The starting design was a 93-residue minibinder that laid the face of its beta strands against a cupin type-1 domain-containing protein from Acidobacteriota. All structures and outcomes here were computed, with each verdict resting on a modelled interface rather than a lab measurement.

Target sequence: MTKKLALLSLLAIPFLLARSDEPTPEGVGHWSASALGHVTQSLSADAASDPHHLAVKQLTDYPNESFLLVHREADGQPEWHETQADVFFVQSGSATLVVGGTLLNGETVAPHEKRNGTIQGGFRRKLVAGDVVRIPARMPHQLLLDGAHQFNYLVVKVKGY

Starting binder: SVSYDVELEAGYVAYLEGIEDEDGNVTEWVLYVFRRDEDSGDSDDYIIVYKRTFSLDEVSEVDSFEASQTGPDPDNVDIEVKINGVVVLELSQ

Predicted structure:
Amino acid sequence: MTKKLALLSLLAIPFLLARSDEPTPEGVGHWSASALGHVTQSLSADAASDPHHLAVKQLTDYPNESFLLVHREADGQPEWHETQADVFFVQSGSATLVVGGTLLNGETVAPHEKRNGTIQGGFRRKLVAGDVVRIPARMPHQLLLDGAHQFNYLVVKVKGY
Amino acid sequence: SVSYDVELEAGYVAYLEGIEDEDGNVTEWVLYVFRRDEDSGDSDDYIIVYKRTFSLDEVSEVDSFEASQTGPDPDNVDIEVKINGVVVLELSQ
């Protein structure tokens, strides 16, 4: 019967594709745009009561990198990381990145980590949604909102520097 | 900058930092003992449990920095720190 053969041919074609219900291979991480959006909404609520108007969610911590979602409603402190680079993926809002220069009076707050003080000099770059920026290890940086209401970004912290 | 660290068990870190002037000369050394904040999901959350500044008369050059602990239990840990082979800290937690 020729009709039965045609139906079998259609079923065979989909069989060559990976099934959608197969488990993700070990070590693969995935955060959908919707999942990231829900986390950012939760962080916005948390930041409203935070004395620094900041909220952070660590999504994961791998041996060589970690992922954080960050929500800011105020200027950030100067930051300096001895052994890691930062990669920012801007989700929404805007800010001015101050990067480079000299960190004066930075305070050690953890191993290989300084905060506070003042960045003297440096380069300024406006960041908007969709932007990607890499900041090398040992380079001072600070995010200034410059009148923006909020700034939301994903940070990939790359270790081993 | 010049720094040394030893990761201990139970989330403790011994950390030694040389504070440099504008010319890059070390003017003092600061010893920290940090403990990971176990109530936080952020891997960068640490508590300072000990801090001491050494003048150059006390520590001038650092040839070695060593730390050890007894036991992995965060509620019953003794920490020993040596600079240049000399014990500078015995801390109980």
């Amino acid at each position: 019967m020729t009709k039965k053969l045609a139906l079998l041919s259609l079923l065979a074609i989909p069989f060559l594709l990976a099934r959608s219900d197969e488990p993700t291979p070990e070590g693969v991480g995935h955060w959908s745009a919707s999942a990231l959006g829900h986390v950012t909404q939760s962080l916005s609520a948390d930041a409203a009561s935070d004395p620094h108007h900041l909220a952070v969610k660590q999504l994961t911590d791998y041996p060589n990198e970690s992922f954080l979602l960050v929500h800011r409603e105020a200027d950030g402190q100067p930051e300096w990381h001895e052994t890691q680079a930062d990669v920012f993926f801007v989700q929404s809002g805007s800010a001015t990145l101050v990067v480079g220069g000299t960190l004066l009076n930075g305070e050690t707050v953890a191993p290989h980590e300084k905060r506070n003080g003042t960045i003297q000099g440096g380069f300024r770059r406006k960041l908007v949604a969709g932007d990607v920026v890499r900041i090398p290890a040992r380079m001072p940086h600070q995010l200034l909102l410059d009148g923006a209401h909020q700034f939301n970004y994903l940070v990939v912290k790359v270790k081993g520097y | 900058s010049v720094s040394y660290d030893v990761e201990l068990e139970a989330g403790y870190v011994a950390y030694l930092e040389g504070i440099e002037d504008e010319d890059g000369n070390v003017t003092e050394w600061v010893l920290y003992v940090f403990r990971r904040d176990e109530d936080s999901g952020d891997s960068d959350d640490y508590i300072i449990v000990y801090k001491r500044t050494f003048s150059l008369d006390e520590v001038s050059e650092v040839d070695s920095f060593e730390a050890s602990q007894t036991g992995p239990d965060p509620d019953n840990v003794d920490i020993e720190v040596k600079i240049n082979g000399v014990v500078v800290l015995e801390l109980s937690q």

Binder residues Val13, Tyr15, Tyr32, Phe34 and Tyr46 covered the target stretch from Thr108 to Pro111, where a strand runs into a loop. Around them, binder Ser3, Asp5 and Ser43 hydrogen-bonded to target Glu82, His112 and Gln58, respectively. Binder Glu17 made a hydrogen bond to target Thr108 and a salt bridge to Lys114. Each step was built on and compared with the best design so far, called the template.

The first step, Y15H with Y32H, was predicted to impair binding severely. Both tyrosines, on binder strands 2 and 3, had rested against target Thr108, and Tyr15 also met target Pro111. The variant had no reliable pose. Histidine is smaller and more polar, so it may have covered this patch poorly, though neither change was tested alone.

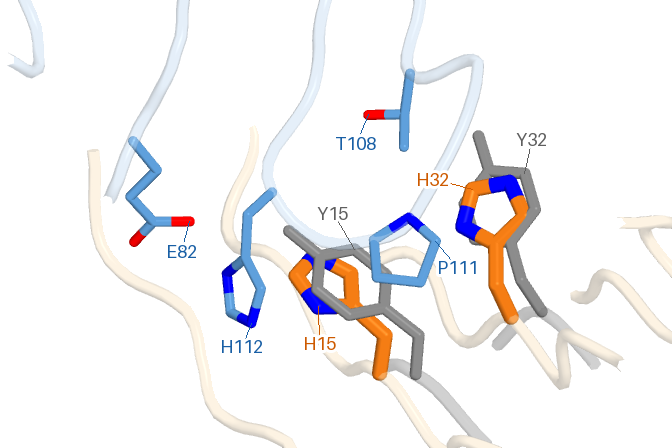
Y15H and Y32H near target Glu82, Thr108, Pro111 and His112, with old side chains gray, new ones orange and target residues blue. Here and below, any dashes link polar atoms that lie close in one sampled model; the discussion ignores those that don't recur across predictions.

F34I, on strand 3, was computed to be strongly unfavorable. The binder's phenylalanine had spanned target Val109, Ala110 and Pro111, and with isoleucine the binder could not be placed with confidence. Both side chains are hydrophobic, which suggests that the ring's shape and reach mattered.

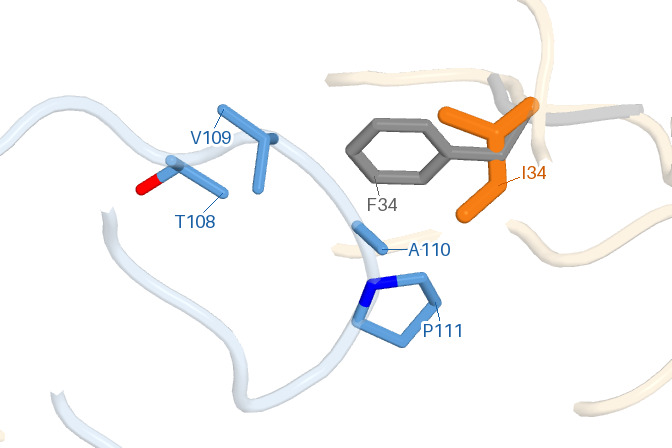
F34I laid onto the earlier pose, beside target Thr108 to Pro111.

F34V was heavily disfavored by the calculation too, and left the docking uncertain. Valine is beta-branched like isoleucine and smaller still. It suits a strand, but probably could not replace the ring's broad contact with target Val109 to Pro111.

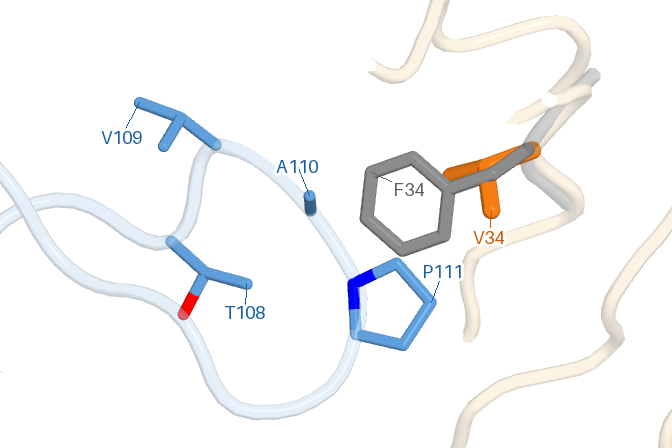
F34V overlaid on the earlier pose, with target Thr108 to Pro111.

S43P was predicted to improve binding and became the template. In this binder loop, serine had hydrogen-bonded to target Gln58 through both backbone and side chain, whereas proline packed against the same residue. Proline restricts the backbone, so a stiffer loop with a snug contact may have been worth more than hydrogen bonds that compete with water.

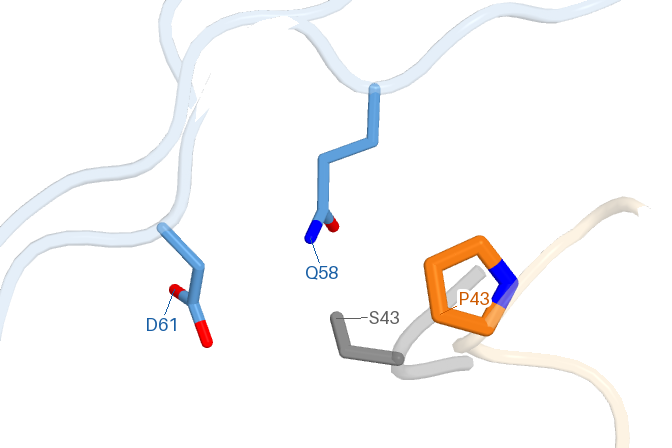
S43P with target Gln58 and Asp61.

Combining V13M, F34Y and P43Q was predicted to be highly deleterious. Binder Val13 and Phe34 had shared target Pro111, while binder Pro43 met target Gln58, and no convincing pose remained. The longer methionine or the added hydroxyl may have crowded the nonpolar patch, or glutamine may have loosened the loop. Their effects could not be separated.

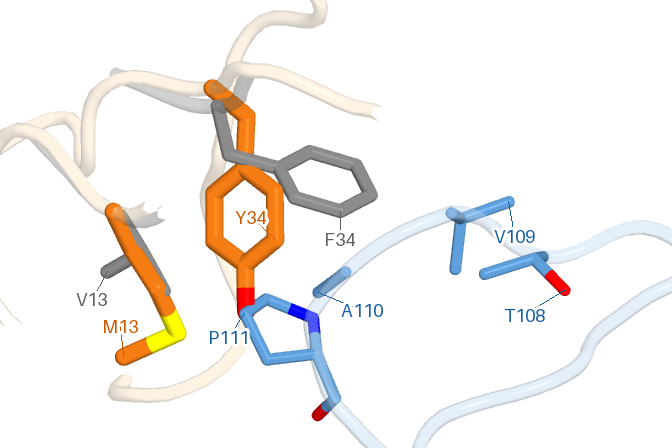
F34Y and V13M laid onto the earlier pose, near target Thr108 to Pro111.

Y15T, Y32N and D44N together were computed to be very unfavorable. In the template, binder Tyr15 lay against target Thr108, Pro111 and His112 and hydrogen-bonded to the His112 backbone. Threonine kept only the Pro111 contact. Binder Asn32 just grazed target Thr108, binder position 44 lost its faint contact with target Gln58, and the bond from binder Ser3 to target Glu82 disappeared. The short side chains apparently could not fill the space left by the rings, although D44N may have contributed.

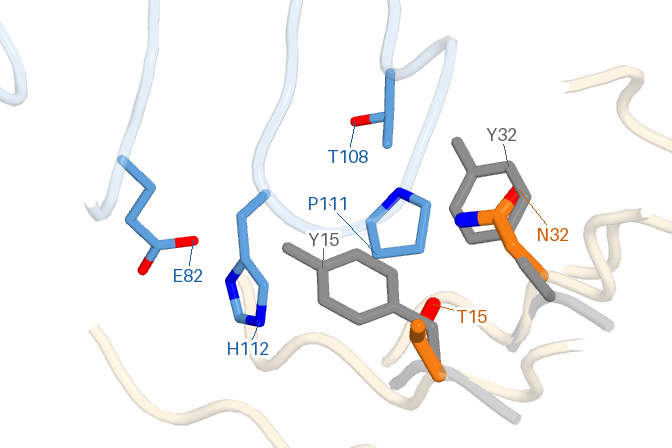
Y15T and Y32N with target Glu82, Thr108, Pro111 and His112.

E17L with F34S was predicted to impair binding greatly, and gave no dependable pose. Leucine on strand 2 could not reproduce the glutamate's polar links to target Thr108 and Lys114, and serine offered little surface for target Val109 to Pro111. Given the earlier single changes at binder position 34, losing the ring may have been enough.

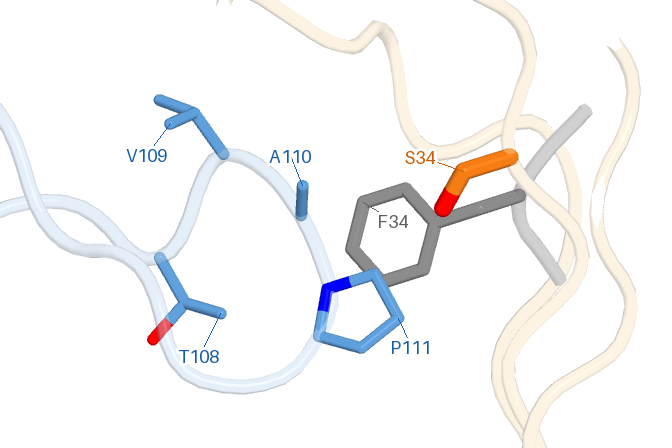
F34S beside target Thr108 to Pro111.

Y15R plus P43H was strongly disfavored by the calculation. The step replaced both the ring lying across target Thr108, Pro111 and His112 and the proline against target Gln58, and the binder's placement became uncertain. A flexible, charged arginine is plausibly a poor substitute for that ring, while histidine would not restrain the loop as proline does.

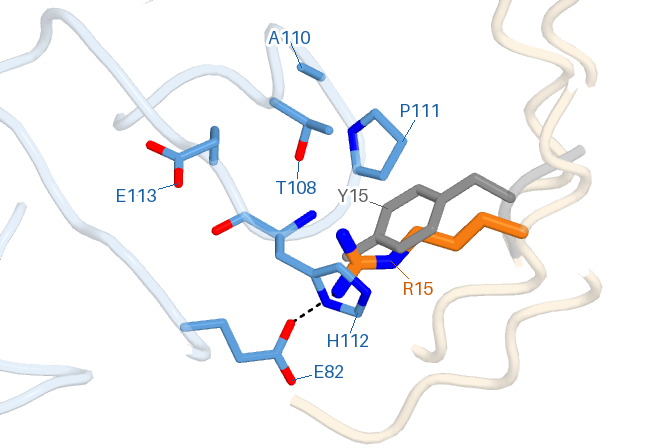
Y15R with target residues including Thr108, Pro111 and His112.

E17H was predicted to be neutral and was not kept. Histidine gave up the hydrogen bond to target Thr108 and the salt bridge to Lys114, which it only brushed. Meanwhile binder Asp44 gained a salt bridge to target Arg115 and pressed against the like-charged target Glu113. Either these shifts offset one another or the glutamate's contacts contributed little.

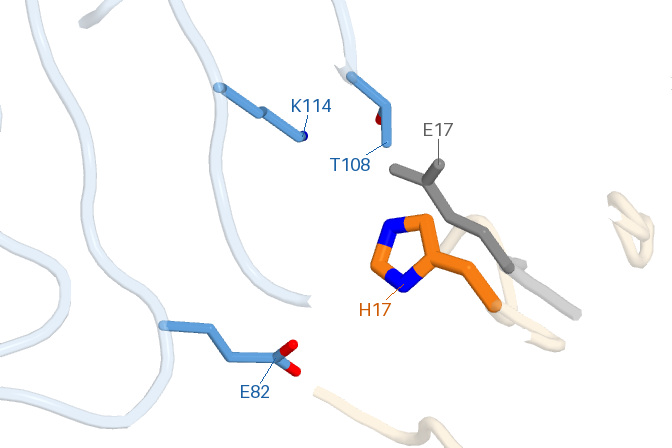
E17H with target Glu82, Thr108 and Lys114.

E9K with V49A was computed to be favorable, and both changes entered the template. Neither position, on binder strands 1 and 4, made a lasting target contact before or after. Elsewhere, binder Asp45 gained a salt bridge to target Arg115, and binder Ser3 lost its bond to target Glu82. The effect may have been indirect, and the contacts did not show which change caused it.

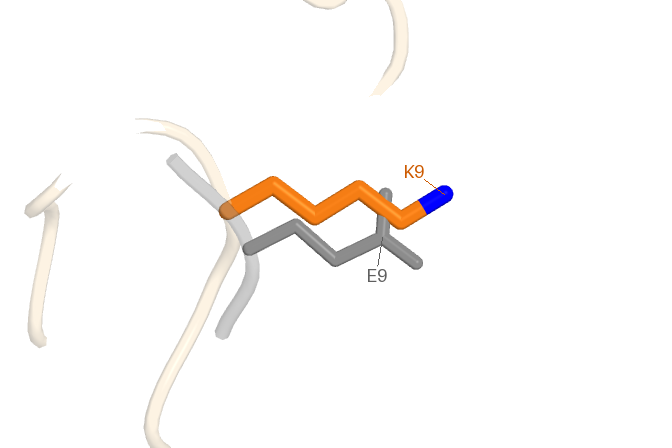
E9K, with no target residue close enough to be drawn.

D42E, D45G and Y46R in one step were predicted to be severely deleterious. Binder Asp42 had leaned on target Val56, Asp45 had paired with target Arg115, and Tyr46 had covered target Ala110 and Pro111. The variant found no trustworthy pose. Glycine removed a charge partner and may have weakened strand 4, while arginine put a charge where nonpolar packing had been, so several causes were possible.

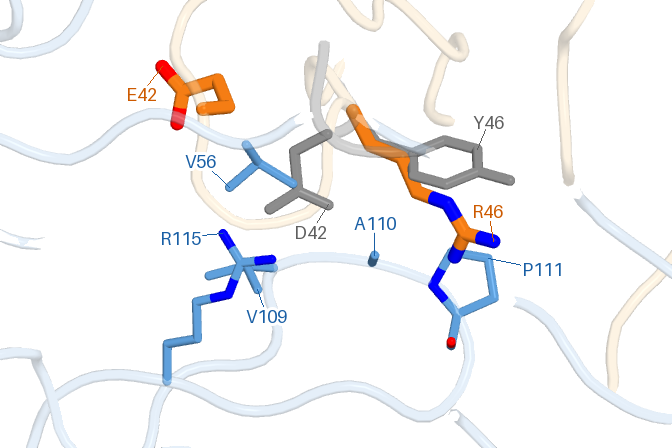
D42E and Y46R laid onto the earlier pose, with target Val56, Val109 to Pro111 and Arg115.

E28A with D78K came out neutral in the calculation, leaving the template unchanged. These positions, on binder strands 3 and 6, had no stable contact with the target in either form. Binder Tyr15 lost its packing against target Thr108 and binder Asp45 its bridge to target Arg115, at no evident net cost.

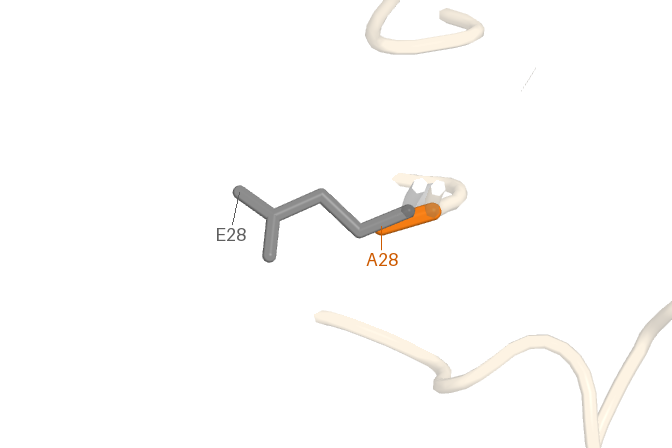
E28A, with no target residue near enough to show.

D42N with S60P was also predicted to be neutral and was not carried forward. Asparagine, close to aspartate in shape, sat against target Val56 as before, suggesting that this contact did not need a charge. Binder loop position 60 stayed out of the interface.

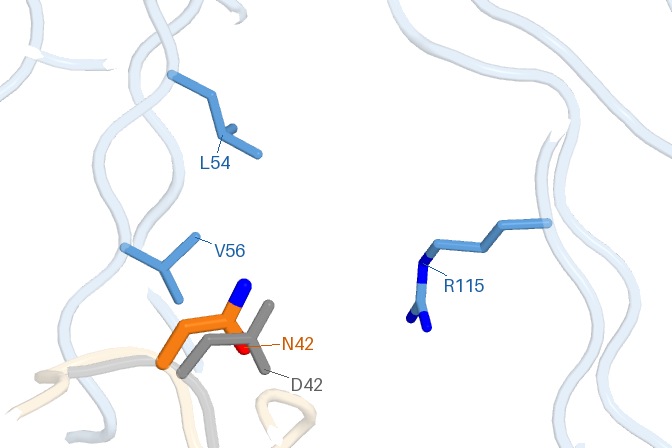
D42N from the step with S60P, near target Leu54, Val56 and Arg115.

D42N together with I48T and T70E was predicted to be beneficial and gave a new template. Binder Asn42 still met target Val56, position 48 on strand 4 lost a marginal contact with target Thr108, and position 70 on strand 5 remained uninvolved. Binder Phe34 now reached target Thr108 as well, and binder Asp44 gained a backbone hydrogen bond to target Arg115. Since D42N had been part of a neutral pair, I48T or T70E may have let the sheet settle differently, but neither was isolated.

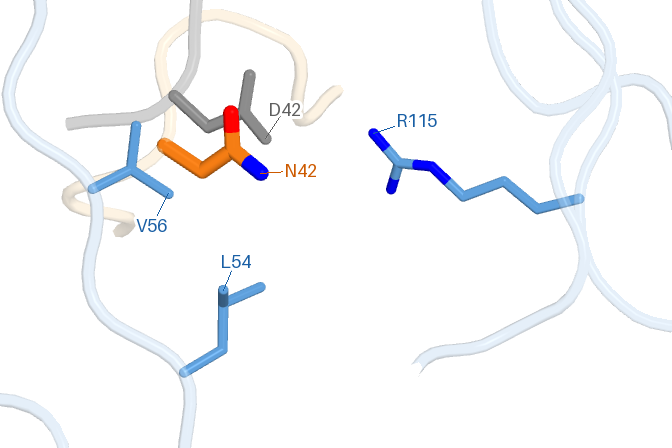
D42N from the step with I48T and T70E, near target Leu54, Val56 and Arg115.

F34L was computed to be unfavorable, so phenylalanine stayed. Leucine held on to target Ala110 and Pro111 but lost Thr108 and Val109. This fitted the idea that smaller aliphatic side chains could not span the whole stretch. The penalty was milder than for isoleucine or valine, though the template also differed.

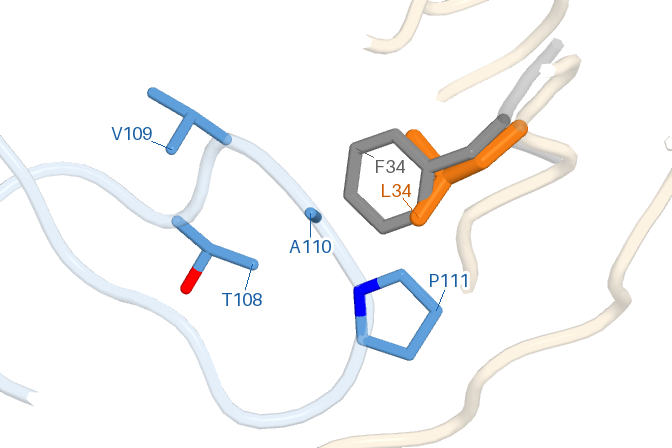
F34L beside target Thr108 to Pro111.

The best design overall carried E9K, D42N, S43P, I48T, V49A and T70E. It was strongly favored over the start by the calculation, and its interface was predicted with confidence.

Final binder: SVSYDVELKAGYVAYLEGIEDEDGNVTEWVLYVFRRDEDSGNPDDYITAYKRTFSLDEVSEVDSFEASQEGPDPDNVDIEVKINGVVVLELSQ

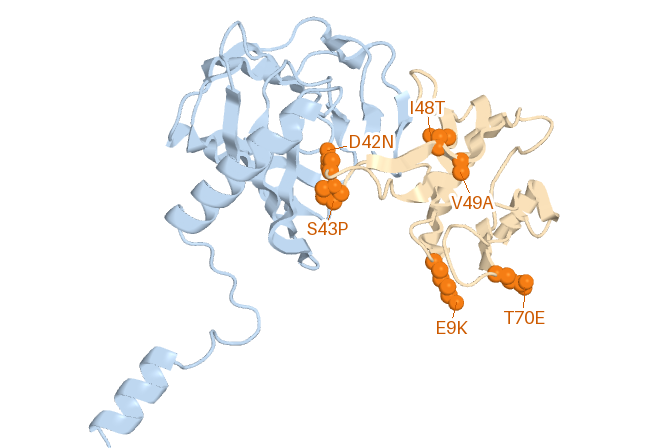
The whole final complex, with the target pale blue, the binder pale orange and side chains that differ from the start as orange spheres.

Against this target, the predictions favored a largely aromatic sheet face over target Thr108 to Pro111. Binder position 34 had the clearest preference, for phenylalanine. Around it, the favored arrangement kept valine at 13 and tyrosines at 15, 32 and 46, with Tyr15 also bonding to the target His112 backbone, although those positions were only changed in combinations. In the binder loop, proline was favored at 43 against target Gln58, and either aspartate or asparagine fitted at 42 against target Val56.

At the rim, the favored design presented acidic side chains: binder Asp44 and Asp45 paired with target Lys157 and Arg115, and binder Asp5 and Glu17 hydrogen-bonded to target His112 and Thr108, with histidine tolerated at 17. The predictions argued against smaller aliphatic residues at 34, and against combinations that traded the central aromatic rings for small, polar or charged side chains.